The target was a DUF4314 domain-containing protein from Planctomycetaceae.

Target sequence: MAGKTLTKLTAGTKVRVKDGTPLPEFPDTDCGGWTGEIMEHIGKKSSPRYVLQWDDNTVAQFDEEYIAQCEEKKLFHLMACFEAEELEVAE

Starting binder sequence: SEALFEMYVEKIKDAMEVMIKAAKASGGEYSPAVQKAEEPLRPIIDGFKEEFDDDHAEIALRKLGPLLAEPSNFIVARSVFSFLSEDNQ

Here is the predicted structure of the unmutated complex.
């Protein structure tokens, strides 16, 4: 099965979170299927962490309670970080 | 430690704000003034990376997100992402 080799996710790549992935800092929240766009990556080449910004469709699903919880923890609700294995290319 | 983590996040934020001001004064360009304002950011992030792993770096980025996601701050965001992705050598 060709084409499953890990590909670096460059800035601007549209991605979707794989099913069953807990949201960082909110482990009771399954963010599988959420979509966004890669901003950049951090960490080592062998284990990069991708920084993404959620798209409008995903943000529209956020309720006021989730946004308030983010603000209380001083976490920006429009951004998240994932490992490459937690993401797949969308579109 | 939690207190040390929060201290580093605040130091990174403060250094970013200095760079942001320099970039605004430079019309959004990576001018010599912006480059000089960038100088303190690197050792702060290097110190953070000596104390904390990539999991903590993710949390720090989410706390700094409003500054990082603002389109006019792209120069400082690039510097932060670059310094966090480098090996501590």
């Amino acid at each position: 099965m060709a084409g499953k080799t890990l590909t670096k996710l460059t800035a601007g790549t549209k991605v979707r979170v794989k099913d069953g992935t807990p949201l960082p800092e909110f482990p009771d929240t399954d963010c599988g299927g959420w979509t966004g766009e890669i901003m950049e990556h951090i960490g080592k080449k062998s284990s990069p962490r991708y920084v993404l910004q959620w798209d409008d469709n995903t943000v529209a699903q956020f309720d006021e309670e989730y946004i308030a919880q983010c603000e209380e923890k001083k976490l920006f609700h429009l951004m998240a970080c994932f490992e490459a294995e937690e993401l797949e290319v969308a579109e | 430690s939690e207190a040390l983590f929060e201290m580093y996040v605040e130091k990174i934020k403060d250094a970013m704000e200095v760079m942001i001001k320099a970039a605004k004064a430079s019309g959004g360009e990576y001018s010599p003034a912006v480059q000089k304002a960038e100088e303190p950011l690197r050792p702060i992030i290097d110190g953070f990376k000596e104390e904390f792993d990539d999991d903590h770096a993710e949390i720090a980025l989410r706390k700094l997100g409003p500054l990082l996601a603002e389109p006019s701050n792209f120069i400082v965001a690039r510097s932060v992402f670059s310094f966090l992705s480098e090996d501590n050598q």

All structures and binding effects described here were computed, and experiments would be needed to confirm them.

The G65L substitution, in helix 3 of the binder, made the modelled interaction much weaker. G65 had only grazed target residues F76 and M79, and the leucine mutant could not be placed reliably on the target. Although leucine suits such nonpolar neighbours chemically, the helix probably lay too close to them to admit a large side chain.

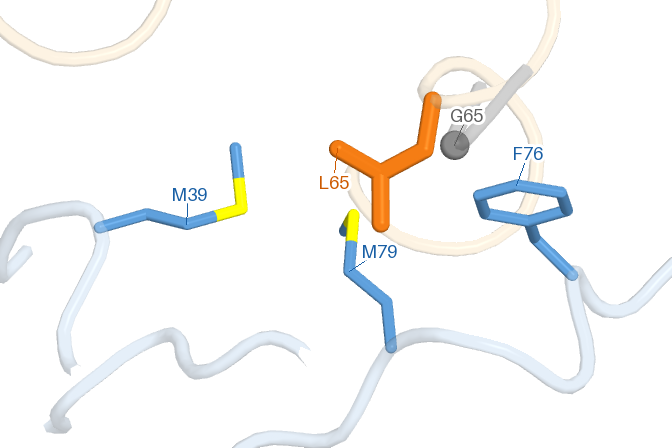
G65L laid onto the parent pose, with the old residue in gray, the new side chain in orange and target residues M39, F76 and M79 in blue. Here and below, any dashes link polar atoms that lie close in one sampled model; the text goes by what most predictions agree on, which may be fewer bonds.

R62Y, also in helix 3, lowered predicted affinity. R62 had rested against target L75, shared a backbone hydrogen bond with target F76 and hydrogen-bonded to the backbone of target M79. The mutant's binding mode was uncertain, but a rigid aromatic ring may have been unable to reproduce the reach and hydrogen bonding of arginine.

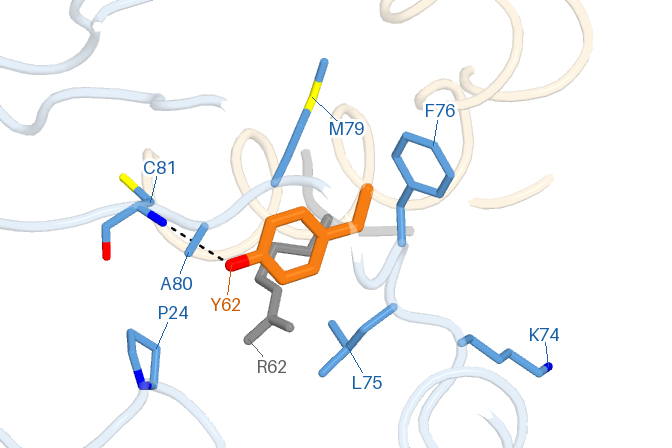
R62Y with nearby target residues, including L75, F76, M79 and A80.

D54S was predicted to be harmful. In the parent sequence, this helix 3 aspartate lay against target R49, whereas the mutant had no dependable bound arrangement. Serine is shorter and uncharged, so it plausibly gave up both that contact and a favorable charge beside the arginine.

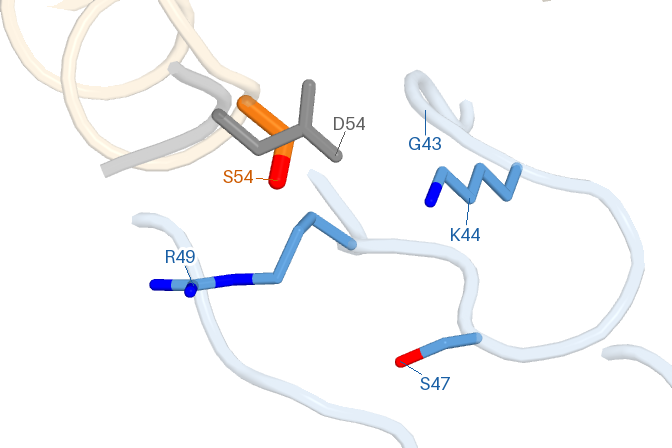
D54S beside target residues G43, K44, S47 and R49.

With K63Y in helix 3, the modelled interaction became weaker. K63 had donated a hydrogen bond to the backbone of target K73. The mutant's contacts could not be assigned with confidence, although a flexible lysine seemed better able than tyrosine to reach that backbone carbonyl.

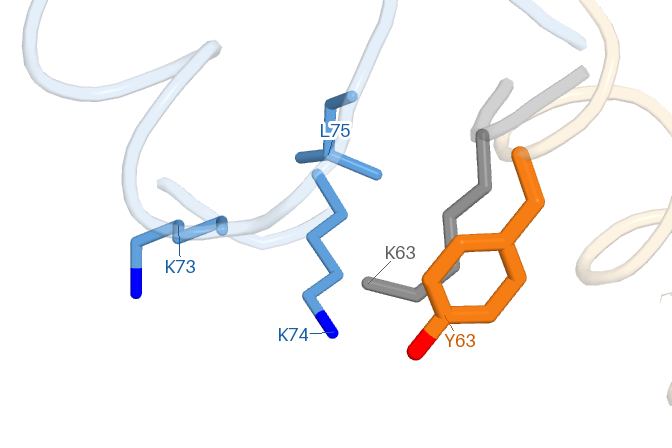
K63Y near target residues K73, K74 and L75.

E86D, in the loop after binder helix 4, raised predicted affinity substantially. E86 had made no persistent contact, whereas D86 lay against target G43 and K44 and formed a backbone hydrogen bond with G43. Elsewhere in the binder, L84 gained its own backbone hydrogen bond with target G43, F81 reached target I42, and D87 formed a salt bridge with target K8. Since the charge was unchanged, the shorter side chain probably allowed this segment to settle along the target backbone. The mutant became the parent sequence.

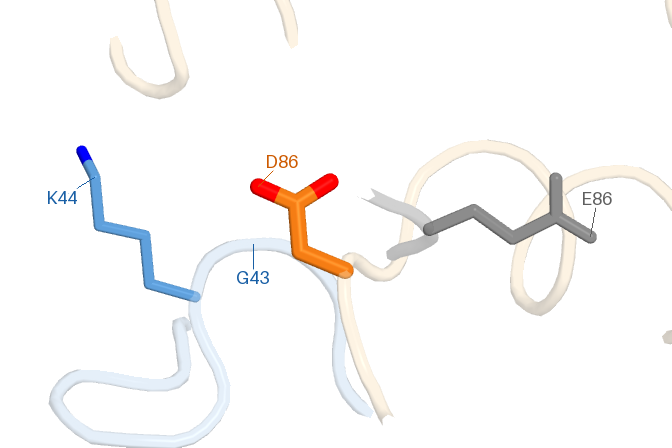
E86D with target residues G43 and K44.

The helix 3 mutant P66W had a much lower predicted affinity than this new parent. P66 had sat against the ring of target F76, and no reliable complex was obtained with tryptophan. The indole may have been too bulky for the site, or proline may have maintained a local helix shape that the interface needed.

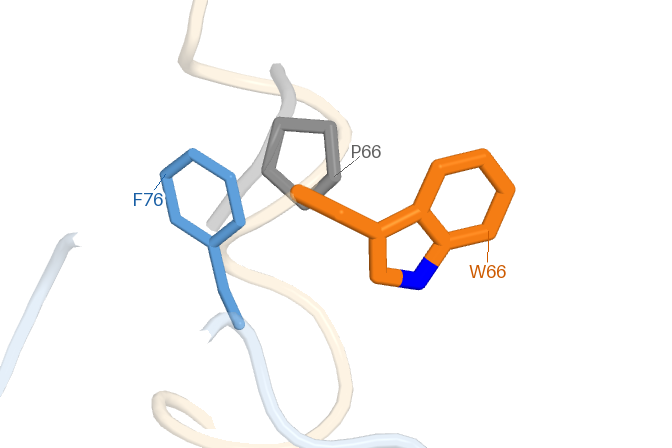
P66W next to target residue F76.

K63D was predicted to be very harmful. The lysine had hydrogen-bonded to the backbone of target K73, and the mutant's position on the target was unresolved. Aspartate is short and, when charged, cannot donate a side-chain hydrogen bond to a carbonyl. Together with K63Y, this suggested a preference for a long, positively charged donor at this helix 3 position.

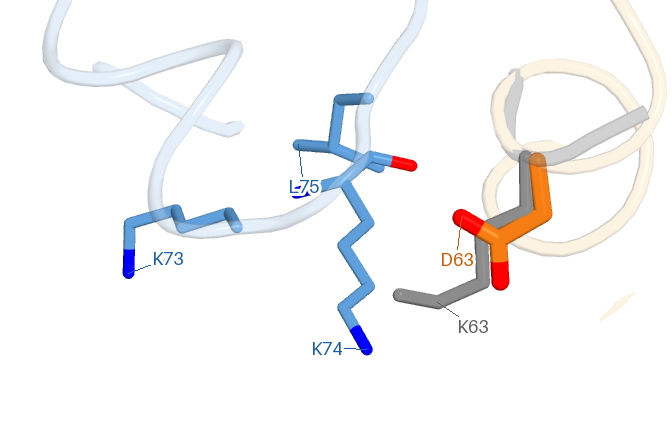
K63D laid onto the parent pose, near target residues K73, K74 and L75.

Introducing D55W into helix 3 greatly weakened the modelled interaction. The salt bridge from D55 to target R49 disappeared, and tryptophan found no lasting partner. Binder R62 gained a contact with target M79, but binder D54 lost its contact with R49, and binder F81 and L84 both separated from target I42. The charge pair therefore appeared to help hold a wider part of the interface in place.

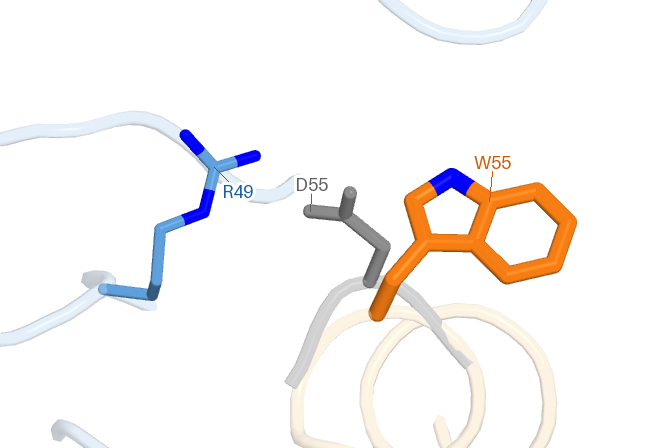
D55W with target residue R49.

For A69L, in helix 3, predicted affinity was lower. Alanine had touched only target F76, while leucine reached target M39, Q53, L78 and M79 as well. These added contacts did not explain the result, and showed that touching more of the target need not improve a prediction.

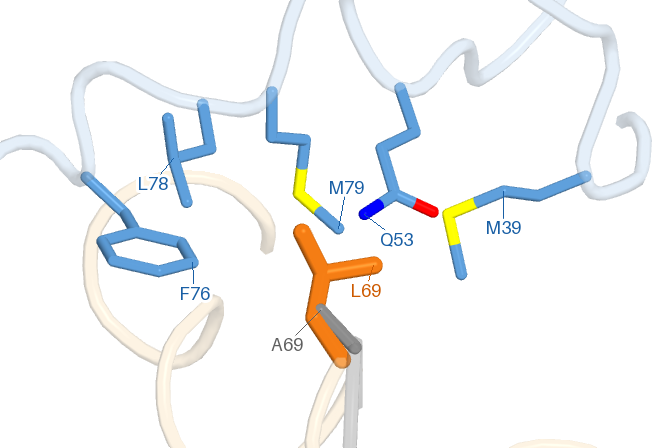
A69L among target residues M39, Q53, F76, L78 and M79.

L84Q, in binder helix 4, caused a large drop in predicted affinity. L84 had combined a nonpolar contact with target I42 and a backbone hydrogen bond with target G43. The mutant gave no trustworthy bound structure. Glutamine can in principle make the same backbone bond, so the likelier cause was the placement of a polar amide against the hydrophobic isoleucine.

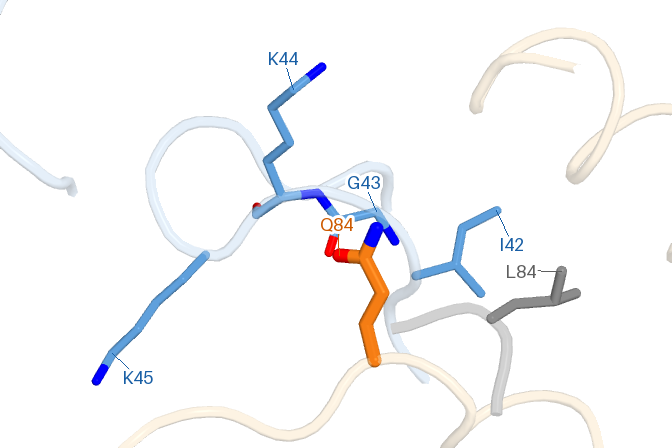
L84Q laid onto the parent pose, beside target residues I42, G43, K44 and K45.

E58A strengthened the modelled interaction. The helix 3 glutamate had contacted target R49 and C81 and formed a salt bridge with the arginine, whereas alanine kept only the C81 contact. The salt bridge between binder D87 and target K8 was also lost, so the contacts alone did not account for the gain. With binder D54 and D55 already near R49, another carboxylate may have cost more to strip of water than it returned in attraction. E58A was carried forward with E86D.

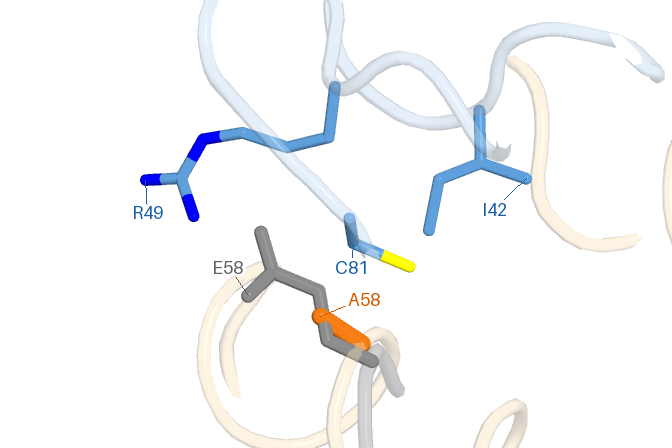
E58A with target residues I42, R49 and C81.

On that background, G65M was predicted to be strongly harmful. Glycine had again made only marginal contact with target F76 and M79, and the methionine mutant had no well-defined placement. A flexible, unbranched side chain thus failed much as leucine had, consistent with a shortage of room between helix 3 and the target.

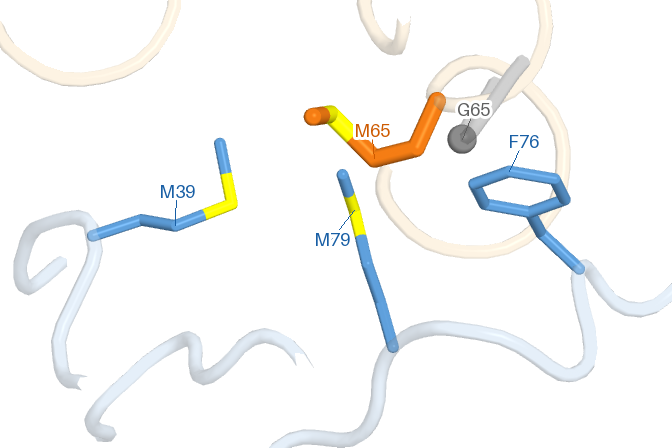
G65M near target residues M39, F76 and M79.

G65W, at the same position, left predicted affinity far below that of the parent sequence. Where glycine had scarcely met the target, tryptophan contacted target M39, V51, F76 and M79 and hydrogen-bonded to target Q53. Binder I59 also gained a contact with target E25. However, binder R62, A69 and F81 lost their contacts with target E25, F76 and M39, respectively. The ring apparently fitted only by displacing other parts of the interface, in keeping with the crowding inferred for leucine and methionine.

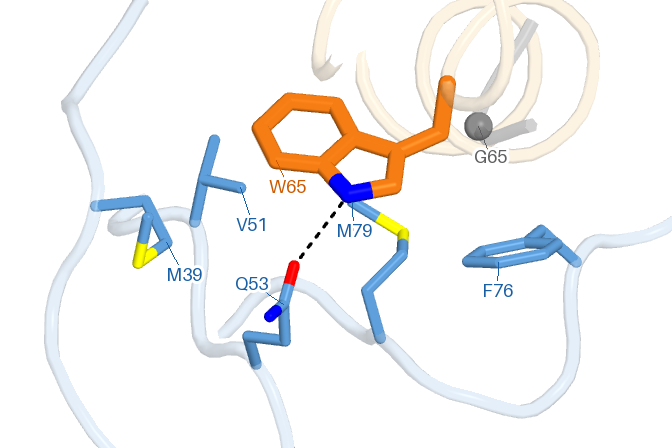
G65W among target residues M39, V51, Q53, F76 and M79.

With L68E, the modelled interaction was much weaker. L68, in helix 3, had only brushed target M39 and M79, and the mutant's binding mode remained undetermined. Such light contacts did little to explain so large an effect. Glutamate may have placed an unpaired charge in nonpolar surroundings or disturbed the binder's own packing.

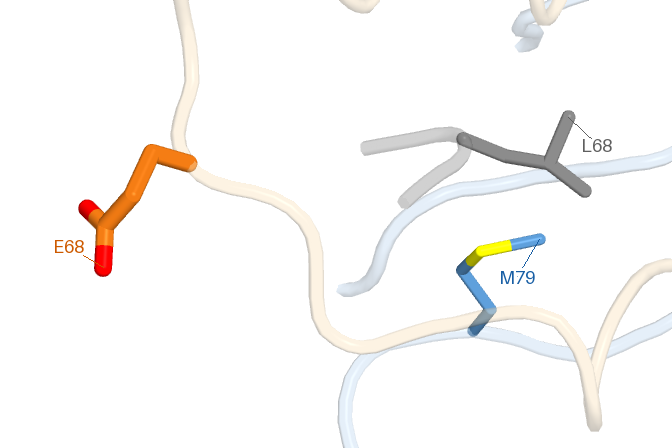
L68E laid onto the parent pose, with target residue M79.

The L61V substitution in helix 3 was predicted to be helpful. Leucine had leaned on target I42, whereas valine contacted target V51 and C81. The shorter, β-branched side chain preserved the hydrophobic character of the position and may have fitted more closely against these target strands. L61V joined E58A and E86D in the parent sequence.

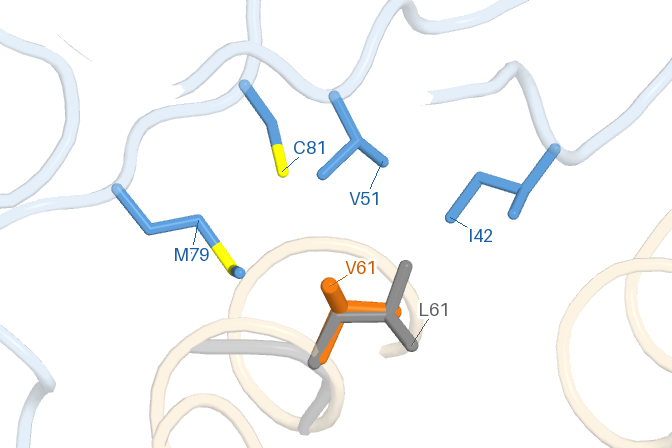
L61V with target residues I42, V51, M79 and C81.

F74K, in binder helix 4, was predicted to be harmless, with essentially no change in the modelled interaction. Neither phenylalanine nor lysine made a sustained contact with the target, which probably explained why so different a side chain was tolerated. The substitution was not retained.

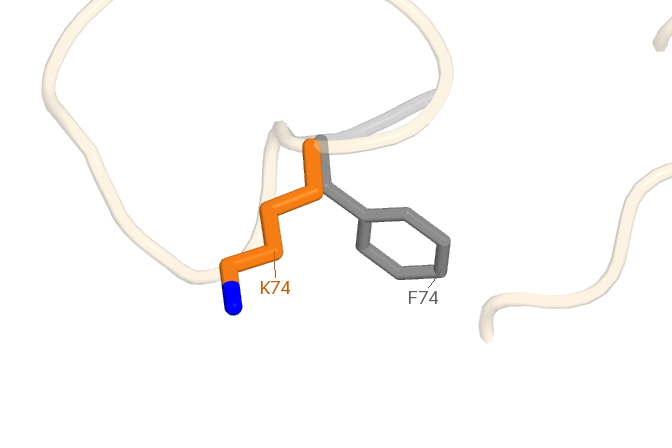
F74K in the binder, with no target residue close enough to be drawn.

The best design overall was E58A/L61V/E86D, which had a confidently modelled interface and a much higher predicted affinity than the starting binder.

Final binder sequence: SEALFEMYVEKIKDAMEVMIKAAKASGGEYSPAVQKAEEPLRPIIDGFKEEFDDDHAAIAVRKLGPLLAEPSNFIVARSVFSFLSDDNQ

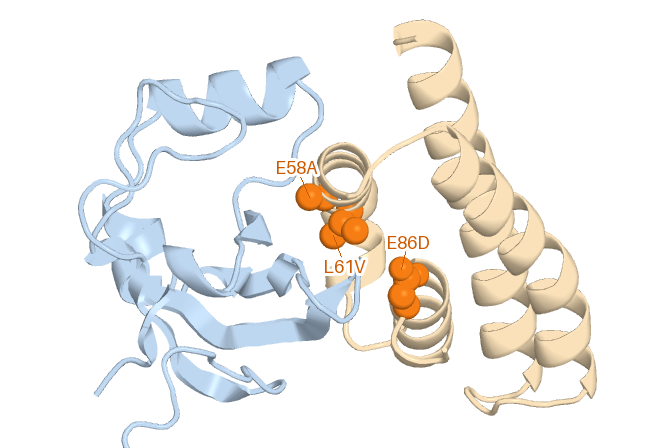
The final complex, with the target in pale blue, the binder in pale orange and the side chains of E58A/L61V/E86D as orange spheres.

Taken together, the predictions favored a binder that anchored helix 3 through specific polar contacts. Aspartates were preferred at binder positions 54 and 55, beside target R49, with D55 supplying the salt bridge. Long, basic side chains were preferred at positions 62 and 63. In the final model, R62 hydrogen-bonded to the backbone of target F76 and M79 and paired with target E25, while K63 reached the backbone of target K73. Along the same helix, the predictions favored compact residues: A58 and V61 against target C81, with V61 also meeting target V51, and G65, P66 and A69 around target F76.

Beyond helix 3, the favored binder placed hydrophobic side chains on the target strands, with F81 against target M39, E40 and V51, and L84 against target I42. Aspartate was preferred to glutamate at binder position 86, where it joined L84 in backbone hydrogen bonding to target G43. The predictions argued against adding bulk at binder positions 65, 66 and 69, making L68 or L84 charged or polar, and giving up the native charges at 54, 55, 62 and 63. Close fit and backbone hydrogen bonds were expected to serve this target better than larger side chains that touched more of its surface.